The surface this nanobody covers on its target, a bacterial type 11 methyltransferase, is built mostly from loops, with some helix and a little strand. It mixes aromatic and aliphatic side chains with acidic and basic ones.

Target sequence: MKSIHYILFALCLYTCGTNASAQTRYLNKAGDPNGIDKWYMGRQIAHVMSHFGIEWLERPEREFEENTTTLIKNLQLQPGMNVADIGAGSGYHSRLISKQIEKGKVYAVDVEPIMLVYLKQRIVQENLQNIVPVLGTISSVSLPNESVDMMLLVDVYHEFSYPYEMSQSMFNALKPNGKLVLVEFRAEDESVPIKTIHKMSEAQAVKELKAVGFRLEKNMKNLPWQHCMIFIKE

Starting nanobody: ELQLVESGGGLVQAGGSLTVSCAASGFPINYFLMHWSRQAPGKERELVATIKIDGKTQYADTVKGRFTISRDNAKNTLYLQMNSLKPEDTAMYYCARDVSPRPNSYYWGQGTQVTVSG

A model of the two together, with the target as the first chain:
Amino acid sequence: MKSIHYILFALCLYTCGTNASAQTRYLNKAGDPNGIDKWYMGRQIAHVMSHFGIEWLERPEREFEENTTTLIKNLQLQPGMNVADIGAGSGYHSRLISKQIEKGKVYAVDVEPIMLVYLKQRIVQENLQNIVPVLGTISSVSLPNESVDMMLLVDVYHEFSYPYEMSQSMFNALKPNGKLVLVEFRAEDESVPIKTIHKMSEAQAVKELKAVGFRLEKNMKNLPWQHCMIFIKE
Amino acid sequence: ELQLVESGGGLVQAGGSLTVSCAASGFPINYFLMHWSRQAPGKERELVATIKIDGKTQYADTVKGRFTISRDNAKNTLYLQMNSLKPEDTAMYYCARDVSPRPNSYYWGQGTQVTVSG
Repeated sequence: MKSIHYILFALCLYTCGTNASAQTRYLNKAGDPNGIDKWYMGRQIAHVMSHFGIEWLERPEREFEENTTTLIKNLQLQPGMNVADIGAGSGYHSRLISKQIEKGKVYAVDVEPIMLVYLKQRIVQENLQNIVPVLGTISSVSLPNESVDMMLLVDVYHEFSYPYEMSQSMFNALKPNGKLVLVEFRAEDESVPIKTIHKMSEAQAVKELKAVGFRLEKNMKNLPWQHCMIFIKE
Repeated sequence: ELQLVESGGGLVQAGGSLTVSCAASGFPINYFLMHWSRQAPGKERELVATIKIDGKTQYADTVKGRFTISRDNAKNTLYLQMNSLKPEDTAMYYCARDVSPRPNSYYWGQGTQVTVSG
């Protein structure tokens, strides 16, 4: 049978038909209006921020709320590393990573072409020669297998409409022993002033990333409102 | 410049119908969650209807079956068709763009008054 990738909402029946079936990964179900009525492993997927949300991404208070300096320090970046910034948006983190890896490259991946236009403008304005814009898809980071040492995802994983396929794509693009750094607002902390659907728990992140072969190495507990979860591909 | 301008409010008899409109400028409405909310005198603002980016809709139980939210992307305009109006539907009706991810971070229009007499 030619594999057409089935993302089927079936009636949860594994006995339908006379042919082999794929396990249903996604459930279509109404929920929080800020979601897309699609559920993965018990979590509703949040709708993605468009390029018209760029003022949020570039808000002046971002350093205080996210402590970006500590986040970048947590990455332990080395000259010559190849790092992917997944959901790069306007390049807020890409520019900071670029400065730490000197001869390495930042692959700034986004699914929206217009976001890459804004990123290219930042590259020119700040003379950031080692940032490479990459157009991803809703199911792939569009990077070669085993091409990067590290991936950074800041506030983006909870919005992936195909998190299993995207996570497989990320796993494949990482070198052996490569690291996936997942930064998400803490769902466990009611005092974090972020909508619940835009938060993620450590337990949920571990469940989802373990499903594609990642292992949680540690969660750095030193950001004001967010997890900094370091997953490893072995 | 980002702007939301509601219109079409007025006085209507109980059991009647009315459509209110919200003309948006500065952003395309189909890229955001868009809401109609209402505020009756002395009450807190309440969500009435939502249209999602994919066009799916949600309604408050108090208006389900009577109200219809829709949009015209070419005109960049949001609509609320209100049928079988009741005196308790009397309120200022506001169009809102939902600014995710902060809670209660909406961009609001100035509103249009709907008064249901009966």

All structures and binding outcomes described here are computed, not measured. Residues are numbered sequentially along each chain, not by an antibody scheme. Each mutant is made from, and compared with, the working design, meaning the best nanobody so far.

## Mutant 1

Q: In the binder's CDR3 loop, P101 rests against target W56, I194 and H198, and P103 against target P193, I194 and K195. What does P101W/P103E do?

A: Predicted affinity increases, and both mutations are kept. W101 retains proline's contacts, including a backbone hydrogen bond with target K195, and also reaches target M49, D155, H158, E159 and F185. E103 adds a backbone hydrogen bond with target P193. The indole plausibly fills a pocket, but this pair alone cannot assign the credit.

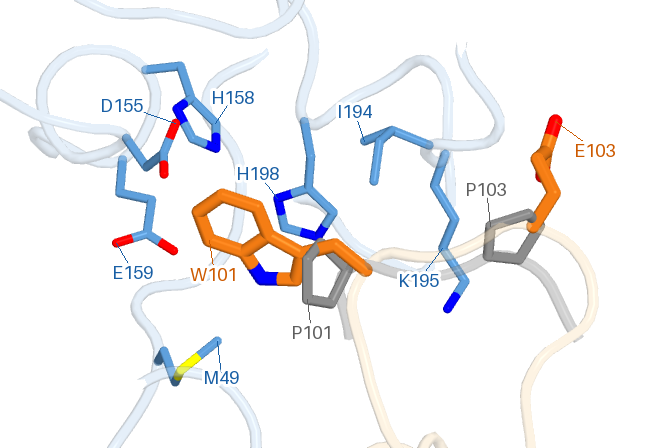
P101W/P103E, with old side chains in gray, new ones in orange, and target residues including M49, H158, E159 and K195 in blue. Throughout, dashed lines are the polar contacts of just the one model drawn; some don't hold up in repeat predictions, and the text doesn't count them.

## Mutant 2

Q: Binder W101 now lies among target M49, W56, F185 and H198. How does W101L fare?

A: It is expected to be a much weaker binder, so W101 stays. The nanobody can no longer be placed reliably on the target. Leucine is hydrophobic, but its branched shape probably cannot replace a broad, flat ring system.

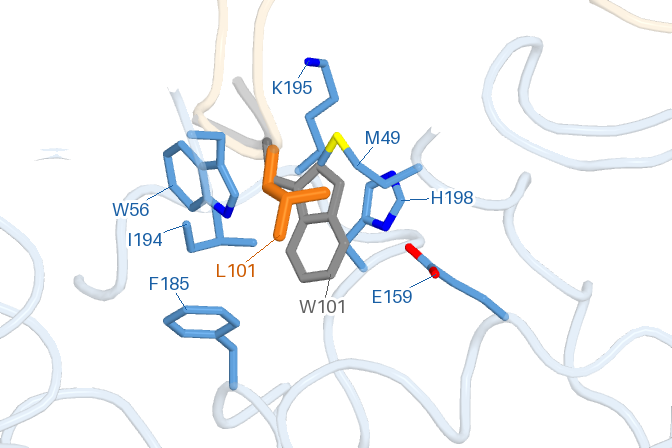
W101L among target M49, W56, F185 and H198.

## Mutant 3

Q: Binder S100, in CDR3, touches target W56 and hydrogen-bonds through its backbone to target K195. What follows from S100L?

A: The modelled interface improves, and L100 joins the working design. Leucine keeps both contacts and extends to target G53 and E55. The extra packing seems to outweigh two losses nearby: binder W101 against target I194, and binder E103 against target K195.

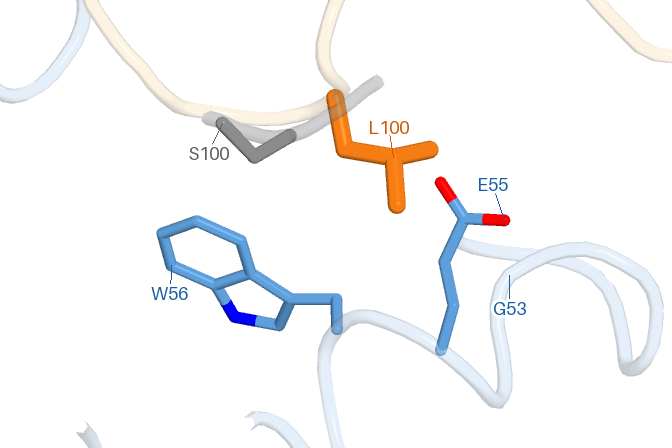
S100L beside target G53, E55 and W56.

## Mutant 4

Q: Binder R102, in CDR3, lies against target W56, near the like-charged target R59, and forms salt bridges with target E61 and E65. What is the effect of R102K?

A: Predicted affinity is far lower, and arginine is retained. Lysine preserves the packing and both salt bridges, but a backbone hydrogen bond to target K195 disappears. Charge alone seems insufficient; arginine's reach and flat guanidinium group may help position the loop.

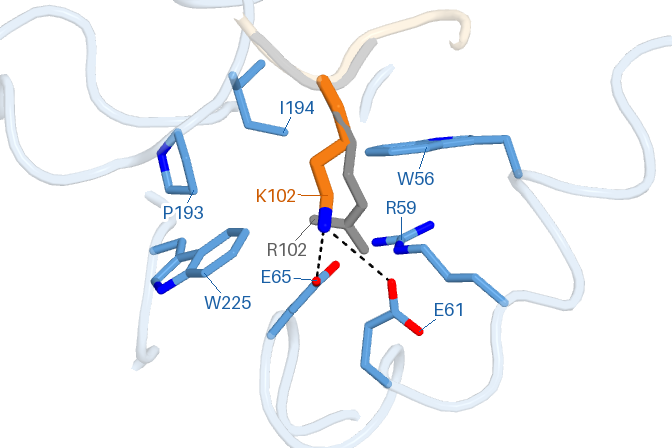
R102K with target W56, R59, E61 and E65.

## Mutant 5

Q: In CDR2, binder K56 forms a salt bridge with target D37. What happens with K56N?

A: Predicted affinity is essentially unchanged, and the working design keeps K56. Asparagine makes no lasting contact with the target, suggesting that this salt bridge contributes little.

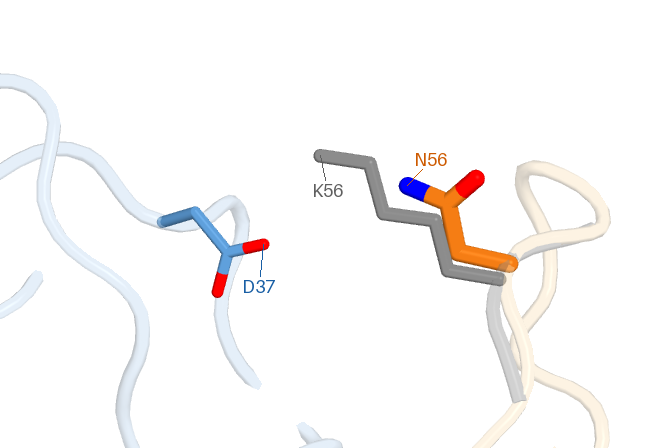
K56N near target D37.

## Mutant 6

Q: Binder W101 contacts target M49, W56, H158 and F185, among others. What does restoring the original residue with W101P do?

A: The modelled interface deteriorates, so tryptophan remains. Proline touches target W56, I194 and H198 and keeps the backbone bond with target K195, but leaves the rest of the pocket. Binder L100 also shifts from target G53, E55 and W56 to K195. This single mutation supports a benefit from tryptophan itself.

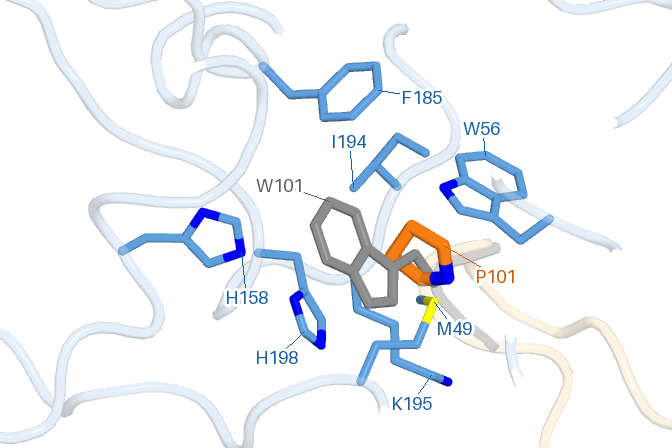
W101P among target M49, W56, H158 and F185.

## Mutant 7

Q: Binder L33, in CDR1, sits against target P33 and N34. How does L33F compare?

A: Predicted affinity decreases sharply, and the mutation is dropped. Phenylalanine touches the same target residues, so the contacts do not explain the loss. The larger ring may simply fit poorly here.

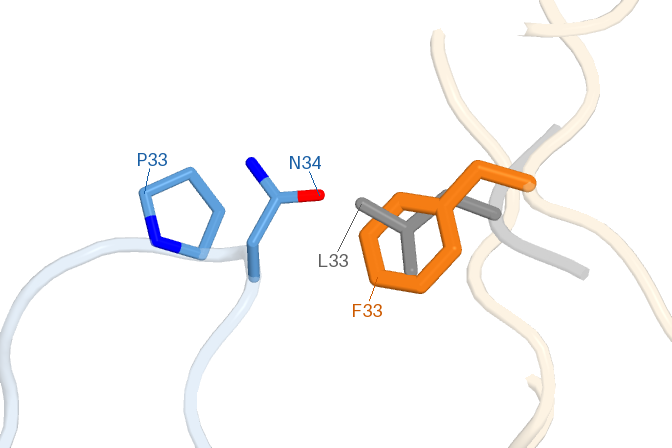
Binder mutation L33F beside target P33 and N34.

## Mutant 8

Q: Besides lining up against target M49, W56 and F185, binder W101 hydrogen-bonds to target H198. What comes of W101A?

A: A much weaker binder is expected, and the working design stands. No dependable binding arrangement emerges. A methyl group presumably leaves the pocket empty while offering none of proline's backbone restraint.

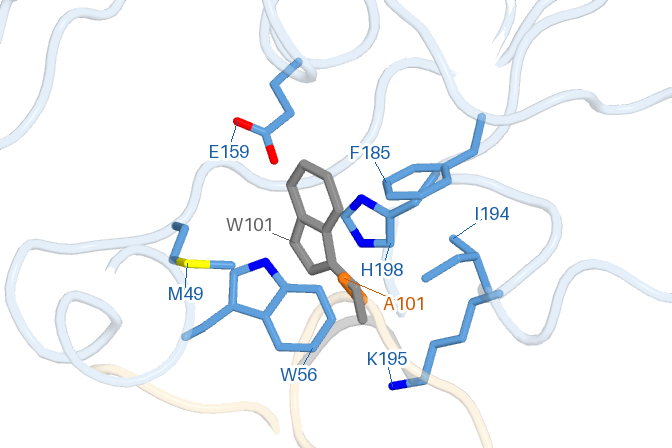
W101A with target M49, W56, F185 and H198.

## Mutant 9

Q: Binder R102 pairs with the target's helical glutamates E61 and E65. What does R102N do?

A: The modelled interface deteriorates severely, so R102 stays. The nanobody's position becomes uncertain. Asparagine is neutral and probably too short to reach the acidic pair.

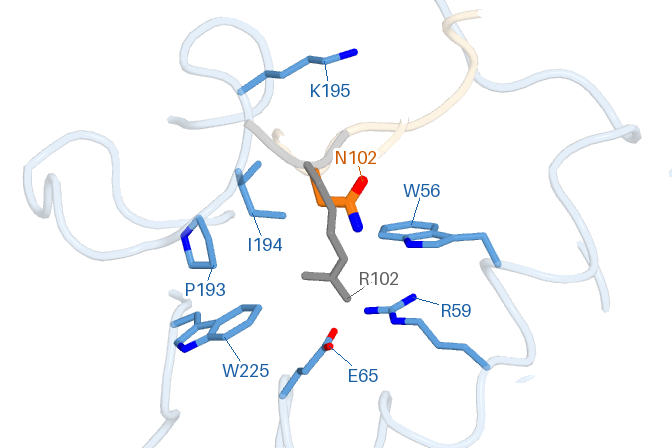
R102N near target W56, R59 and E65.

## Mutant 10

Q: Along with its salt bridges, binder R102 leans on target W56. How does R102S fare?

A: Predicted affinity is much lower, and serine is not adopted. The model settles on no convincing complex. A small hydroxyl side chain likely replaces neither the charge pairing nor the packing.

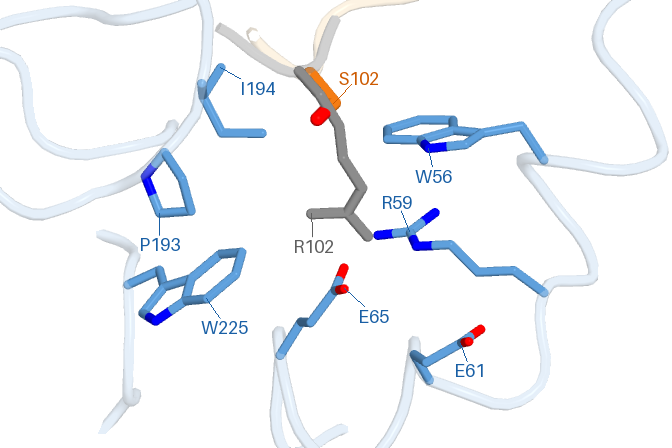
R102S near target W56, E61 and E65.

## Mutant 11

Q: The indole of binder W101 reaches target D155, H158, E159 and F185. What is the result of W101H?

A: Predicted affinity decreases greatly, leaving W101 in place. Histidine touches target M49, W56 and H198 and hydrogen-bonds to target E159 and H198, but no longer meets D155, H158 or F185. Binder L100 also loses target E55. Burying a smaller, more polar ring may cost more than its hydrogen bonds repay.

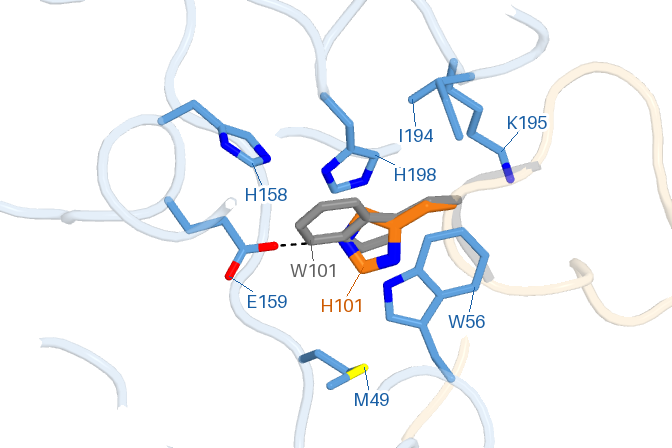
W101H among target M49, W56, E159 and H198.

## Mutant 12

Q: At the base of CDR3, binder R97 forms a salt bridge with target E55. What happens with R97Y?

A: This mutant is expected to be a far weaker binder and is set aside. Its placement is too uncertain to read contacts from. Losing the positive charge may matter, as may a change in how the loop is supported.

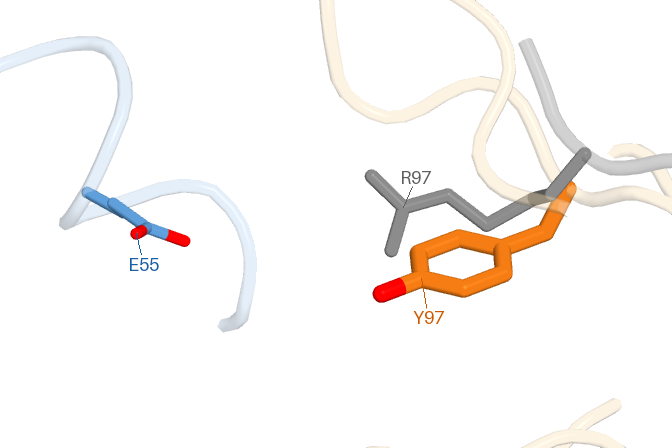
R97Y beside target E55.

## Mutant 13

Q: Binder K52, in CDR2, touches target P33 and forms a salt bridge with target D37. What does K52R do?

A: Predicted affinity is higher, and R52 is carried forward. Arginine keeps both contacts and adds a hydrogen bond to the backbone of target G35. Its several donor groups probably let it engage the carboxylate and the loop backbone together.

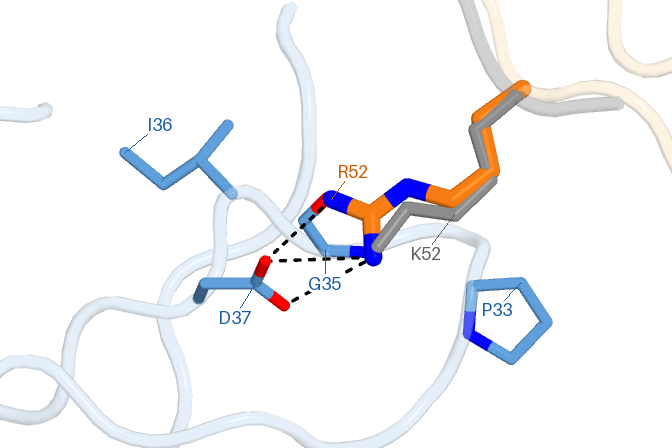
K52R with target P33, G35, I36 and D37.

## Mutant 14

Q: Binder R52 now engages target P33, G35 and D37. How does R52S compare?

A: The modelled interface deteriorates, so R52 remains. Serine only grazes target P33, giving up the salt bridge and hydrogen bond. Binder D54 gains a hydrogen bond to target H47, and binder K56 settles against target D37, but these apparently do not compensate.

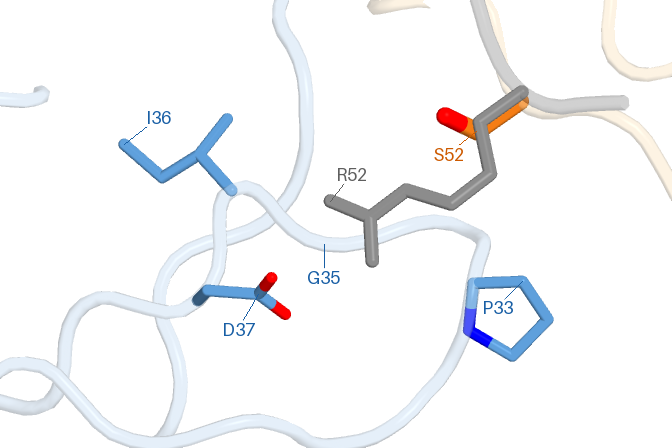
R52S with target P33, G35, I36 and D37.

## Mutant 15

Q: Binder W101 occupies the pocket around target M49 and F185, while binder E103 runs along target P193, I194 and K195. What follows from W101P/E103V?

A: Predicted affinity decreases, and neither mutation is kept. Valine reproduces glutamate's contacts, whereas proline gives up much of the pocket. Binder L100 loses its contact with target W56 and its backbone bond to target K195. Proline is the likelier cause, given mutant 6, though valine's effect is not isolated.

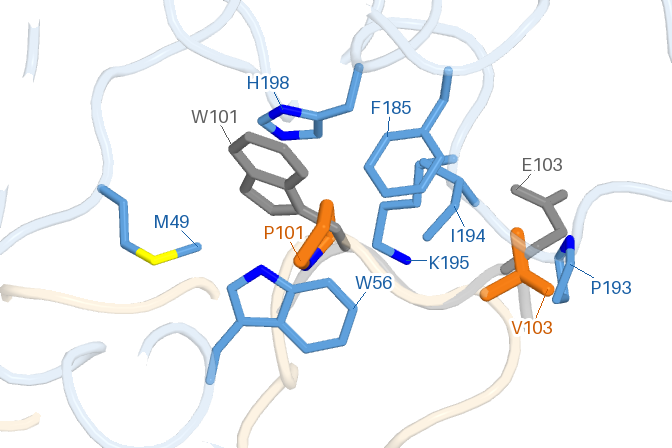
W101P/E103V with target M49, W56, F185, P193 and K195.

## Mutant 16

Q: Binder L100 lies against target M49, G53 and W56, with a backbone hydrogen bond to target K195. What is the effect of L100Y?

A: It is expected to be a stronger binder and becomes the working design. Tyrosine keeps the packing and hydrogen-bonds to target E55, although the bond to K195 is lost. A ring with a polar tip seems to suit this nonpolar patch with an acidic edge.

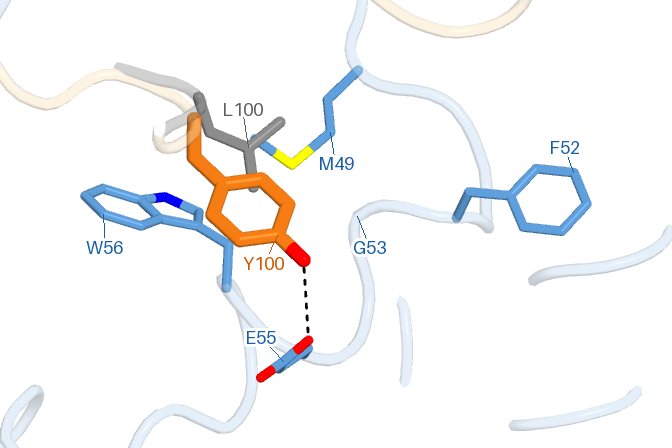
L100Y beside target M49, G53, E55 and W56.

## What the target wants

The best design overall is mutant 16, which carries K52R/S100Y/P101W/P103E relative to the start. Its predicted affinity is far higher than the starting nanobody's, and its interface is modelled with confidence.

Final sequence: ELQLVESGGGLVQAGGSLTVSCAASGFPINYFLMHWSRQAPGKERELVATIRIDGKTQYADTVKGRFTISRDNAKNTLYLQMNSLKPEDTAMYYCARDVYWRENSYYWGQGTQVTVSG

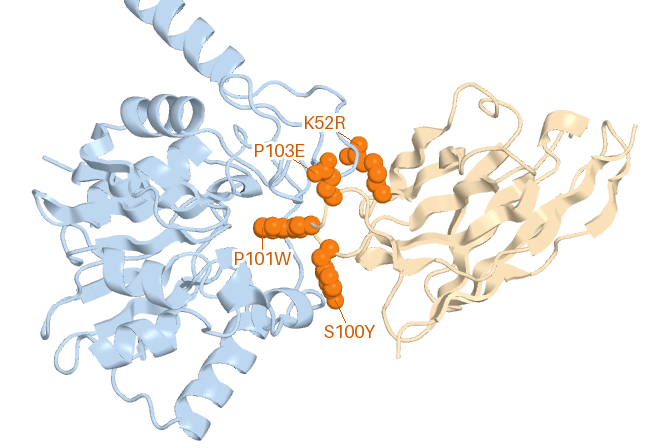
The whole final complex, with the target in pale blue, the binder in pale orange, and side chains that differ from the start as orange spheres.

The predictions favor an interface centred on CDR3. Binder position 101 does best with tryptophan, filling the pocket formed by target M49, W56, H158, F185 and H198. Position 102 calls for arginine facing target E61 and E65, and position 100 for a large side chain over target G53 and W56, preferably tyrosine. Position 103 bonds to target P193 through its backbone, and its side-chain preference is unresolved.

Outside CDR3, the predictions favor arginine at binder position 52, engaging target G35 and D37, while position 56 tolerates asparagine. Binder P28, Y31 and F32 gather around target F52, and binder D98 pairs with target K195, but these positions are untested.

The mutations to avoid, according to the predictions, are smaller residues at binder position 101, replacement of R102 even by lysine, tyrosine in place of R97, serine at 52 and phenylalanine in place of L33.